Nanobody substitutions on the helical face of a mycobacterial TPR protein

The surface this nanobody covers is built mainly from helices of a TPR repeat-containing protein from Mycobacterium. It mixes alanines and larger hydrophobic side chains with acidic residues and arginines. The structures are computed, and each effect on binding reflects a model's assessment of the interface, not a measurement.

Target sequence: MARGSEAVELSGDAADELRIVAAGARADLGQLEQALTVLSTPQLDPGRTGSTAARLFYAYAEILLALGRGDEALQWFLRSAAADIDGVTDAEDRVDELGAREQK

Starting nanobody: QVQLVESGGGLVQPGRSLRLSCAASGYNFRILTLAWYRQAPGKQRELVASINMFGETDYADSVKGRFTISRDNGKNTVYLQMNSLKPEDTAVYYCNVLRSNYWGQGTQVTVSS

Predicted starting complex, target first:
């Protein structure tokens, strides 16, 4: 039986930036469900704004889309675009792309 | 699993430019952190440049201002534009997902008078 390192529970923008990095690492290894789980915390709150929130929602949306969960992904891209005061993501473009597919 | 194929290497004179391309296959290209590495004879492979899903880049000090990494998510392709090439840039260049343990053949870049 292995004893793991104690997980440090973090909150705030710094913690979410670390979660985004960790989710990216999981995705790089092909572990998409685990990447999604890393981001699934109470900090995933659609009422937030700012660049970290926008990046968090964006990463969550892209992972959902990679898992084939397009309707959910669209919701989170919309939330990312709404949070993205400084324009650090291409979430609006992603919303348009997904909307164009539905017009078929 | 992602497959990555490097191309664009060659023999060039110092001070010239070369553009490397890396074609990727896989549905999750957009979320990946893509990177270029290089390995000169007798040396360890080193990270040259990386680009994340947000387009944010990082560079080794030895190439800052001369090399530019970019990605085209529509074509699942990452590029390395190498300007002002020096003999010290001679190496096999590899494209990879950051910290992946899967390596292709790479593409040879030789900078020589």
């Amino acid at each position: 039986m292995a004893r793991g390192s104690e997980a440090v529970e973090l909150s705030g923008d710094a913690a979410d930036e670390l979660r985004i990095v960790a989710a990216g690492a999981r995705a790089d290894l092909g572990q998409l469900e685990q990447a999604l789980t890393v981001l699934s915390t109470p900090q995933l709150d659609p009422g937030r704004t700012g660049s970290t929130a926008a990046r968090l929602f964006y990463a969550y949306a892209e992972i959902l889309l990679a898992l084939g969960r397009g309707d959910e992904a669209l919701q989170w891209f919309l939330r990312s675009a709404a949070a993205d005061i400084d324009g650090v993501t291409d979430a609006e473009d992603r919303v348009d792309e997904l909307g164009a597919r539905e017009q078929k | 699993q992602v497959q990555l194929v490097e191309s664009g290497g060659g023999l060039v004179q110092p001070g010239r430019s070369l553009r490397l391309s890396c074609a990727a296959s896989g549905y999750n290209f957009r979320i990946l952190t893509l990177a270029w590495y290089r390995q000169a004879p007798g040396k360890q492979r080193e990270l040259v440049a990386s680009i994340n899903m947000f387009g944010e880049t990082d560079y080794a000090d030895s190439v800052k201002g001369r090399f530019t990494i970019s990605r085209d998510n529509g074509k699942n392709t990452v590029y390395l534009q190498m300007n002002s090439l020096k003999p010290e840039d001679t190496a096999v260049y590899y494209c990879n997902v950051l910290r992946s343990n899967y390596w292709g053949q790479g593409t040879q870049v030789t900078v020589s008078s």

Residues are numbered sequentially along each chain, not by an antibody scheme. Every substitution is in the nanobody, and each mutant is compared with the parent sequence, the best design up to that point.

1. What happens with I31K in CDR1 and F54W in CDR2? Result: Predicted binding is greatly reduced, and the mutant has no reliable placement on the target. In the parent sequence, I31 rests against target A27 and E62, and F54 against target I20, R55, Y58 and T89. Lysine brings a charge to a partly nonpolar site and tryptophan needs more room, so either could be responsible.

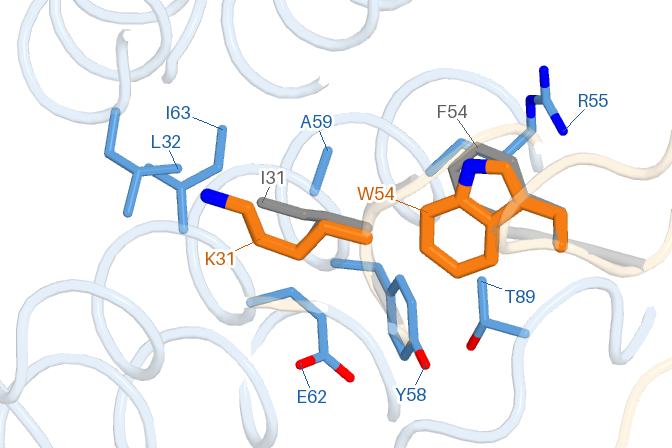
I31K and F54W laid onto the parent's pose near target R55, Y58 and E62, with old side chains gray, new ones orange and target residues blue, as in every close-up. Only one of the repeated predictions is pictured each time, with dashes for its possible hydrogen bonds; the text counts only contacts that most of the models share.

2. How does CDR1 respond to N28S and I31N? Result: The pair is predicted to weaken binding sharply, leaving the binding mode uncertain. The binder's N28 only grazes target L32 and A66, whereas its I31 makes firmer contact with target A27 and E62. Replacing that hydrocarbon with a polar amide is the likelier cost, though the effects are not separated.

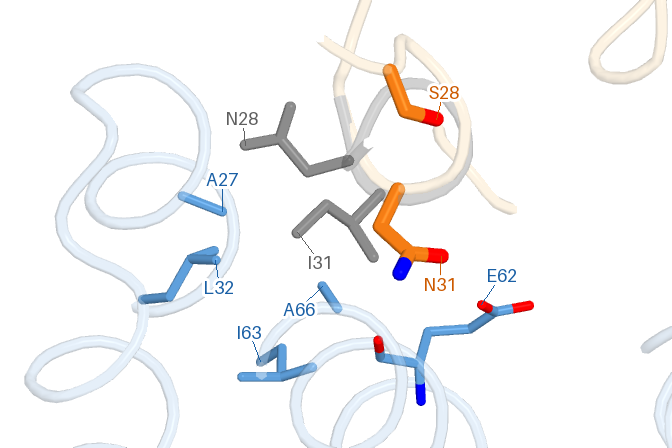
N28S and I31N laid onto the parent's pose, with target A27, L32, E62 and A66.

3. What do N28I and L32Y, both in CDR1, do to binding? Result: Predicted binding is reduced. I28 keeps only a light touch on target A66, losing the one on target L32, and Y32 skims target A27 and D28 just as leucine does. The pose shifts, perhaps to accommodate the ring, without either new side chain gaining a firm contact.

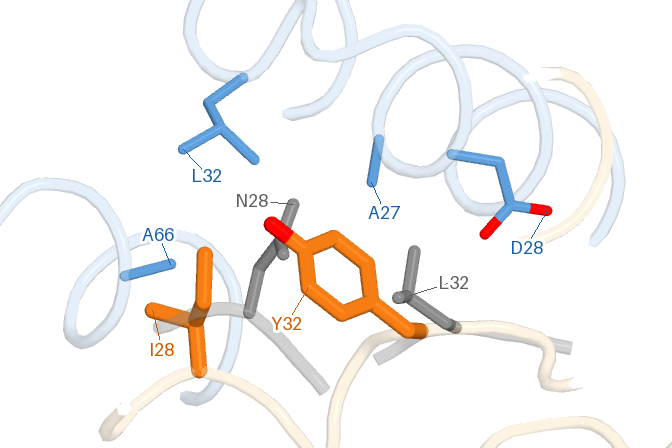
N28I and L32Y with target A27, D28, L32 and A66.

4. What is the effect of Y27M and I31V in CDR1? Result: These substitutions are predicted to strengthen binding, and the mutant becomes the parent sequence. Binder position 27 has no lasting target contact before or after. V31 keeps isoleucine's contacts with target A27 and E62 and adds target I63. The binder's N28 also settles against target A66, and its T33 gains a hydrogen bond to target D28. The shorter valine may let the loop sit closer, although M27 could contribute indirectly.

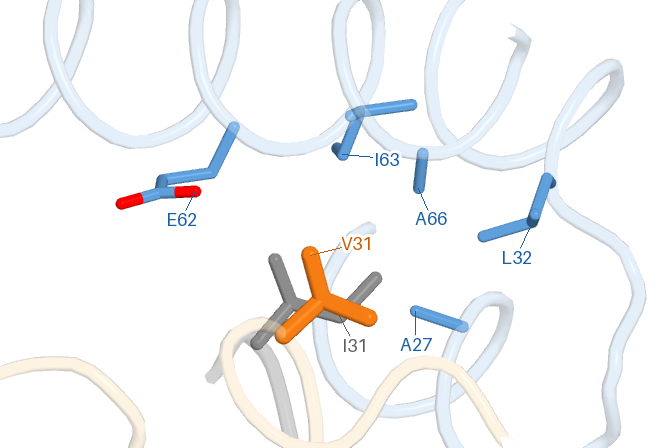
I31V with target A27, E62, I63 and A66.

5. How does CDR2 fare with F54L and E56K? Result: Predicted binding falls steeply. L54 still meets target R55 and Y58 but no longer reaches target I20. The binder's E56 forms a salt bridge with target R55, while K56, bearing the same charge as that arginine, finds no stable partner. The binder's M53 also loses target Y58 and E62, so the damage appears to spread along the loop.

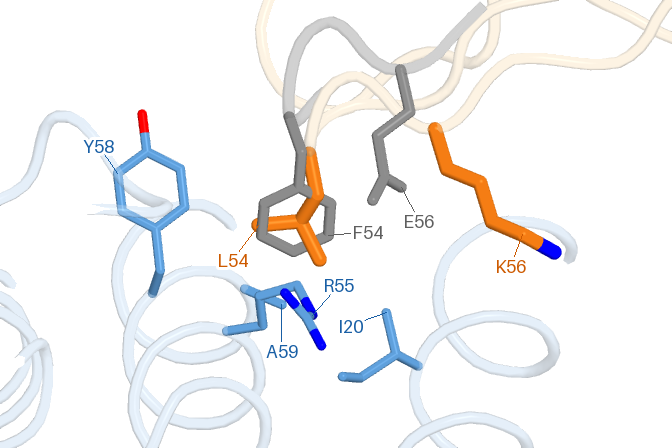
F54L and E56K with target I20, R55, Y58 and A59.

6. What follows from E56D in CDR2 and R99N in CDR3? Result: Predicted binding is improved, and both substitutions are carried forward. D56 preserves the salt bridge to target R55. Where R99 merely brushes target L29, N99 lies against target A25 and hydrogen-bonds to target D28, although the binder's T33 gives up its recently gained bond to that aspartate. The compact amide plausibly fits here better than a long arginine, but its share of the gain is not isolated.

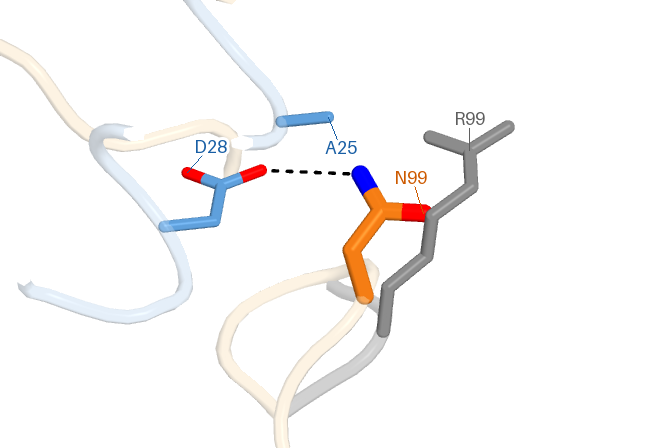
R99N with target A25 and D28.

7. What happens when N28D in CDR1 is paired with S100K in CDR3? Result: Predicted binding is much weaker, and the model cannot place the mutant with confidence. The binder's N28 lies against target A66, and its S100 lightly touches target D28 and L29. Aspartate may be unwelcome beside a nonpolar alanine and near acidic target E62, though the lysine cannot be excluded as a cause.

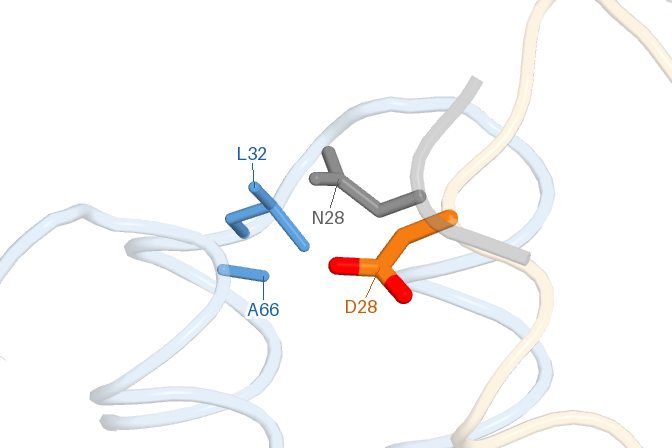
N28D with target L32 and A66.

8. What do L32E in CDR1 and D56E in CDR2 change? Result: They are predicted to weaken binding severely, with no dependable pose. D56 bridges to target R55, but so does glutamate in earlier parent sequences. Suspicion therefore falls on L32E, which replaces a leucine grazing target A27 and D28 with a negative charge that D28 could repel.

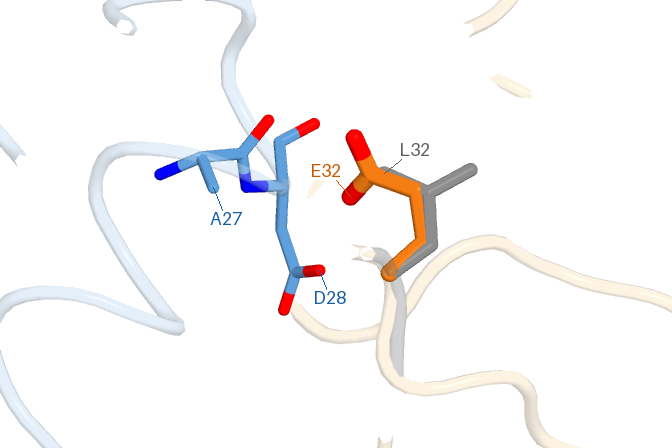
L32E laid onto the parent's pose, with target A27 and D28.

9. How do T33I in CDR1 and D56W in CDR2 affect the interface? Result: Predicted binding drops heavily, and the mutant's position is unresolved. The binder's T33 hydrogen-bonds to target D28 through its backbone, which isoleucine could in principle also do. Tryptophan, however, cannot reproduce the salt bridge from D56 to target R55. That loss is a plausible cause, possibly compounded by the bulk of both replacements.

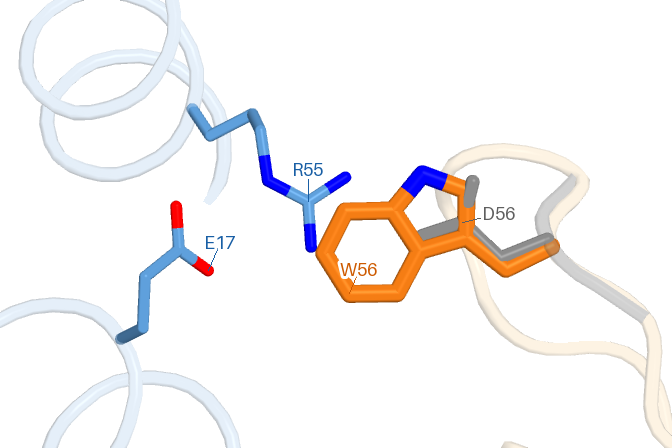
D56W laid onto the parent's pose, with target E17 and R55.

10. What comes of the neighboring CDR2 substitutions M53F and F54I? Result: Predicted binding is greatly reduced. F53 keeps methionine's contact with target A59 but trades target Y58 for I20 and G24, while I54 meets the same target residues as phenylalanine. Elsewhere, the binder's V31 moves from target A27 to A66, its N28 loses target A66, and its V97 loses target D28, though its T33 regains a hydrogen bond there. The reshaped CDR2 seems to unsettle the other loops.

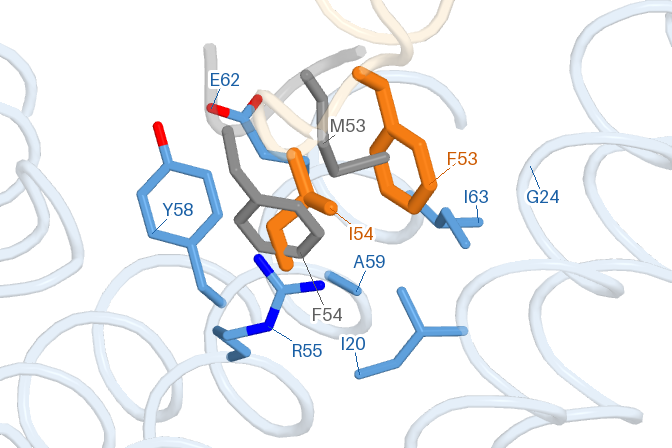
M53F and F54I with target I20, G24, R55, Y58 and A59.

11. What is the effect of T33N in CDR1 with V97H in CDR3? Result: The pair is predicted to weaken binding considerably. N33 retains the backbone bond to target D28 and adds further hydrogen bonding and close contact with it. H97, however, only skims that aspartate, against which valine sits firmly. The binder's N28 also loses target A66, and its N99 loses target A25. An added hydrogen bond apparently cannot offset a looser fit around it.

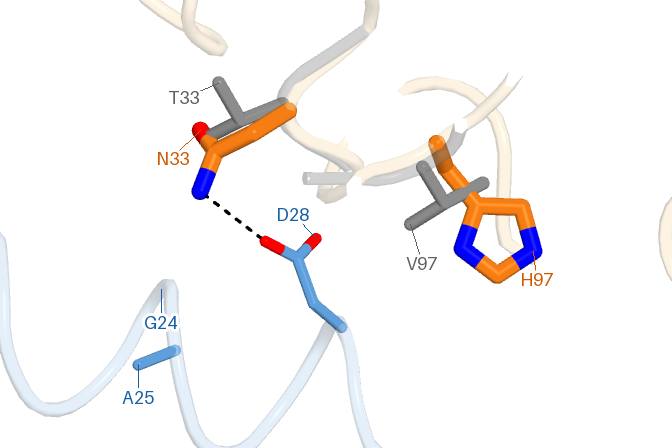
T33N and V97H with target G24, A25 and D28.

12. How does the binder respond to N28Y in CDR1 and N101D in CDR3? Result: Predicted binding is improved, making this the new parent sequence. Asparagine at binder position 28 contacts just target A66, whereas tyrosine lies against target L65 and A66 and hydrogen-bonds to target E62 and R94. Its ring suits the nonpolar patch, and its hydroxyl can reach charged neighbors. Binder position 101 has no persistent target contact in either form, so Y28 is the probable source of the gain.

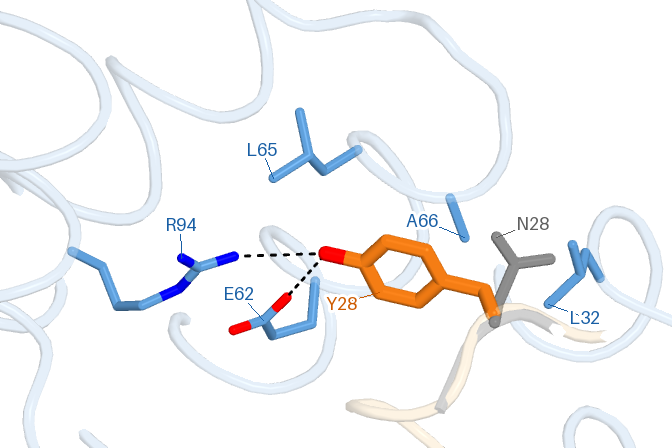
N28Y with target E62, L65, A66 and R94.

13. What happens to CDR2 with M53V and F54W? Result: A large loss of binding is predicted, and no trustworthy pose emerges. In the parent sequence, M53 stretches across target Y58, A59 and E62, and F54 covers target I20, R55 and Y58. Short, branched valine probably lacks methionine's reach, while tryptophan may crowd the adjacent site.

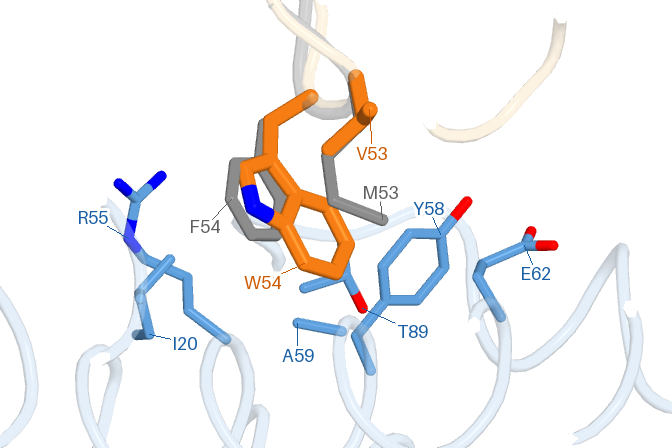
M53V and F54W laid onto the parent's pose, with target I20, R55, Y58, A59 and E62.

14. What does F54W in CDR2 do alongside Y102A in CDR3? Result: Predicted binding is far weaker. W54 keeps phenylalanine's contacts and adds target A59, while A102 loses tyrosine's faint touch on target D28 and L29. The binder's R30 loses its hydrogen bond to target Y58 and its salt bridge with target E62, and its V31 leaves target A27. The larger ring may displace CDR1, which would fit the poor showing of every W54 mutant, although none tests it alone.

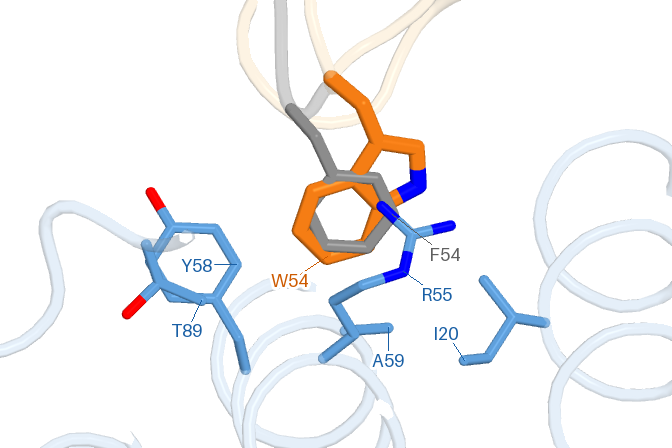
F54W with target I20, R55, Y58 and A59.

15. How does CDR1 fare with Y28V and V31I? Result: These substitutions are predicted to weaken binding markedly. V28 retains target A66 but gives up target L65 and the hydrogen bonds to target E62 and R94. I31 keeps target A27 and E62 but loses I63, mirroring mutant 4. The binder's R30 also loses its bonds to target Y58 and E62, and its N99 the bond to target D28, suggesting that the whole interface loosens.

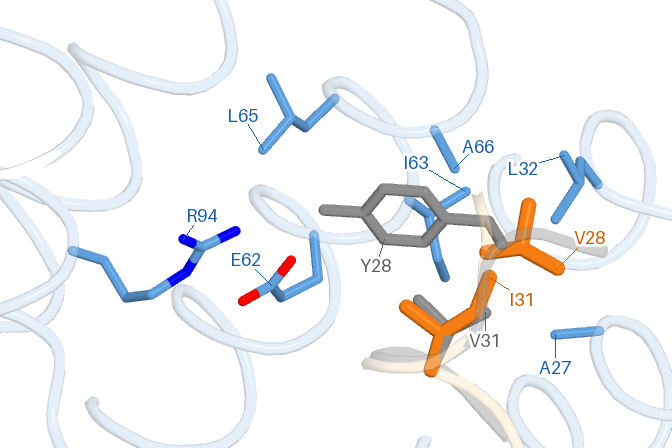
Y28V and V31I with target A27, E62, I63, L65, A66 and R94.

16. What follows from Y28S and V31A in CDR1? Result: Predicted binding is sharply reduced, with no reliable docking arrangement. Serine has a hydroxyl but probably cannot carry it to target E62 and R94, or cover target L65 and A66 as tyrosine does. Alanine would fill less of the space that V31 occupies against target A27, E62 and I63.

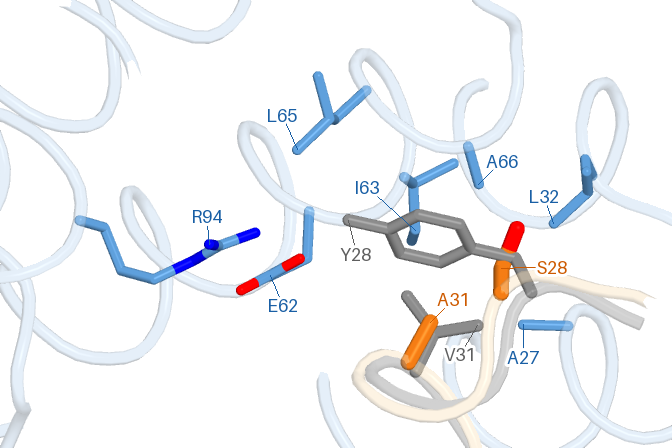
Y28S and V31A with target A27, E62, I63, L65, A66 and R94.

17. What do R30H in CDR1 and F54E in CDR2 do? Result: Predicted binding suffers greatly, and the pose becomes uncertain. The binder's R30 forms salt bridges with target E62 and D90 and hydrogen-bonds to target Y58, despite lying against the like-charged target R94. Histidine is shorter and mostly neutral, so it is unlikely to sustain this network. Glutamate at binder position 54 would also put a charge where a ring meets target I20 and Y58.

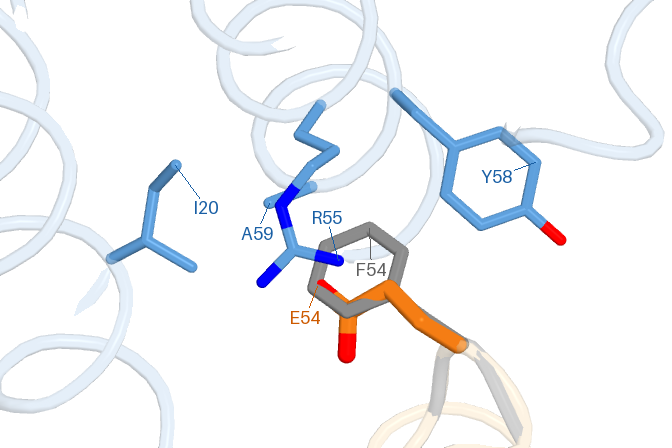
F54E laid onto the parent's pose, with target I20, R55, Y58 and A59.

18. What is the effect of R30V in CDR1 with S100N in CDR3? Result: The pair is predicted to weaken binding greatly, and the model settles on no clear pose. Valine cannot form arginine's salt bridges with target E62 and D90. Since the binder's S100 has only glancing contact with target D28 and L29, removing R30 is the more likely cause.

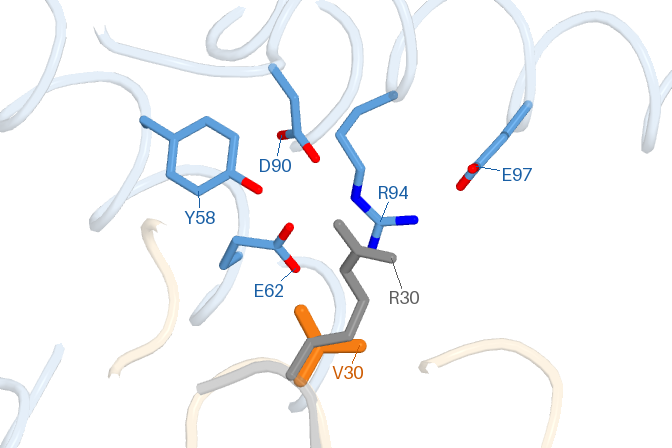
R30V with target Y58, E62, D90, R94 and E97.

19. How does CDR3 respond to S100R and Y102L? Result: Predicted binding is essentially unchanged, and the parent sequence is kept. R100 presses against target D28 and L29, which serine only brushes, and hydrogen-bonds to the backbone of D28. L102 loses tyrosine's light contact with the same residues. The binder's T33 gains a hydrogen bond to target D28, but its N99 loses its hold on target A25 and D28, so gains and losses seem to cancel.

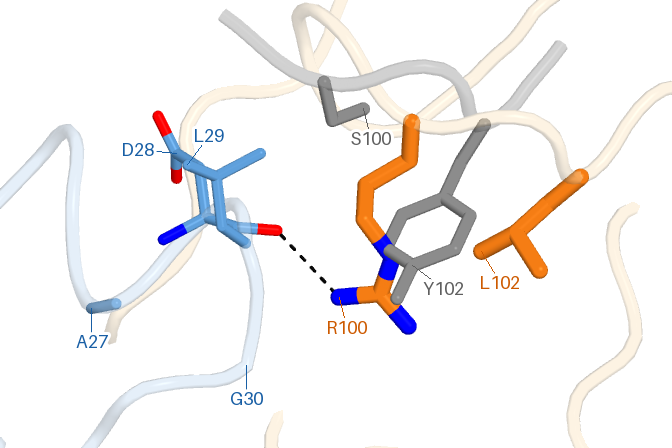
S100R and Y102L with target A27, D28, L29 and G30.

The best design overall is mutant 12, which carries Y27M, N28Y, I31V, E56D, R99N and N101D. Its interface is modelled with confidence, and its predicted binding is much stronger than that of the starting nanobody.

Final nanobody: QVQLVESGGGLVQPGRSLRLSCAASGMYFRVLTLAWYRQAPGKQRELVASINMFGDTDYADSVKGRFTISRDNGKNTVYLQMNSLKPEDTAVYYCNVLNSDYWGQGTQVTVSS

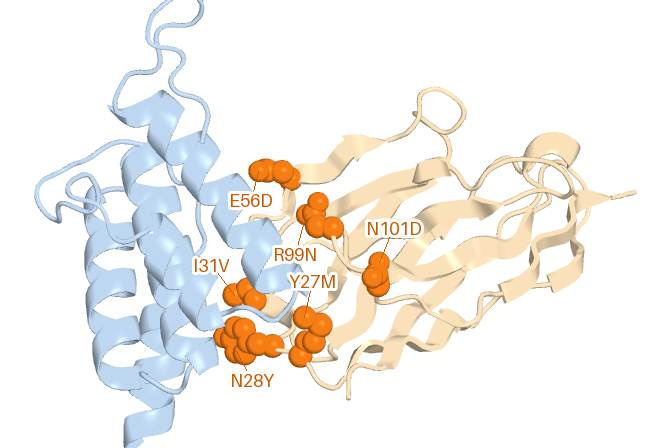
The final complex, with the target pale blue, the binder pale orange and side chains that differ from the start shown as orange spheres.

Because the substitutions come in pairs, what this target wants at any one position remains an inference. In CDR1, the predictions favor tyrosine at 28 to cover target L65 and A66 and bond to E62 and R94, arginine at 30 to pair with target E62 and D90, and a compact valine at 31 against target A27 and I63. In CDR2, they favor flexible methionine at 53 and phenylalanine at 54 around target Y58, with an acidic residue at 56 facing target R55. Around target D28, they favor threonine at binder position 33, valine at 97 and asparagine at 99.

The predictions argue against removing the charge of the binder's R30, losing the acid at 56, placing polar or charged side chains at 31, adding an acid at 28 or 32, and reshaping 53 or 54. They also suggest caution with any local contact gained at the expense of the neighboring loops.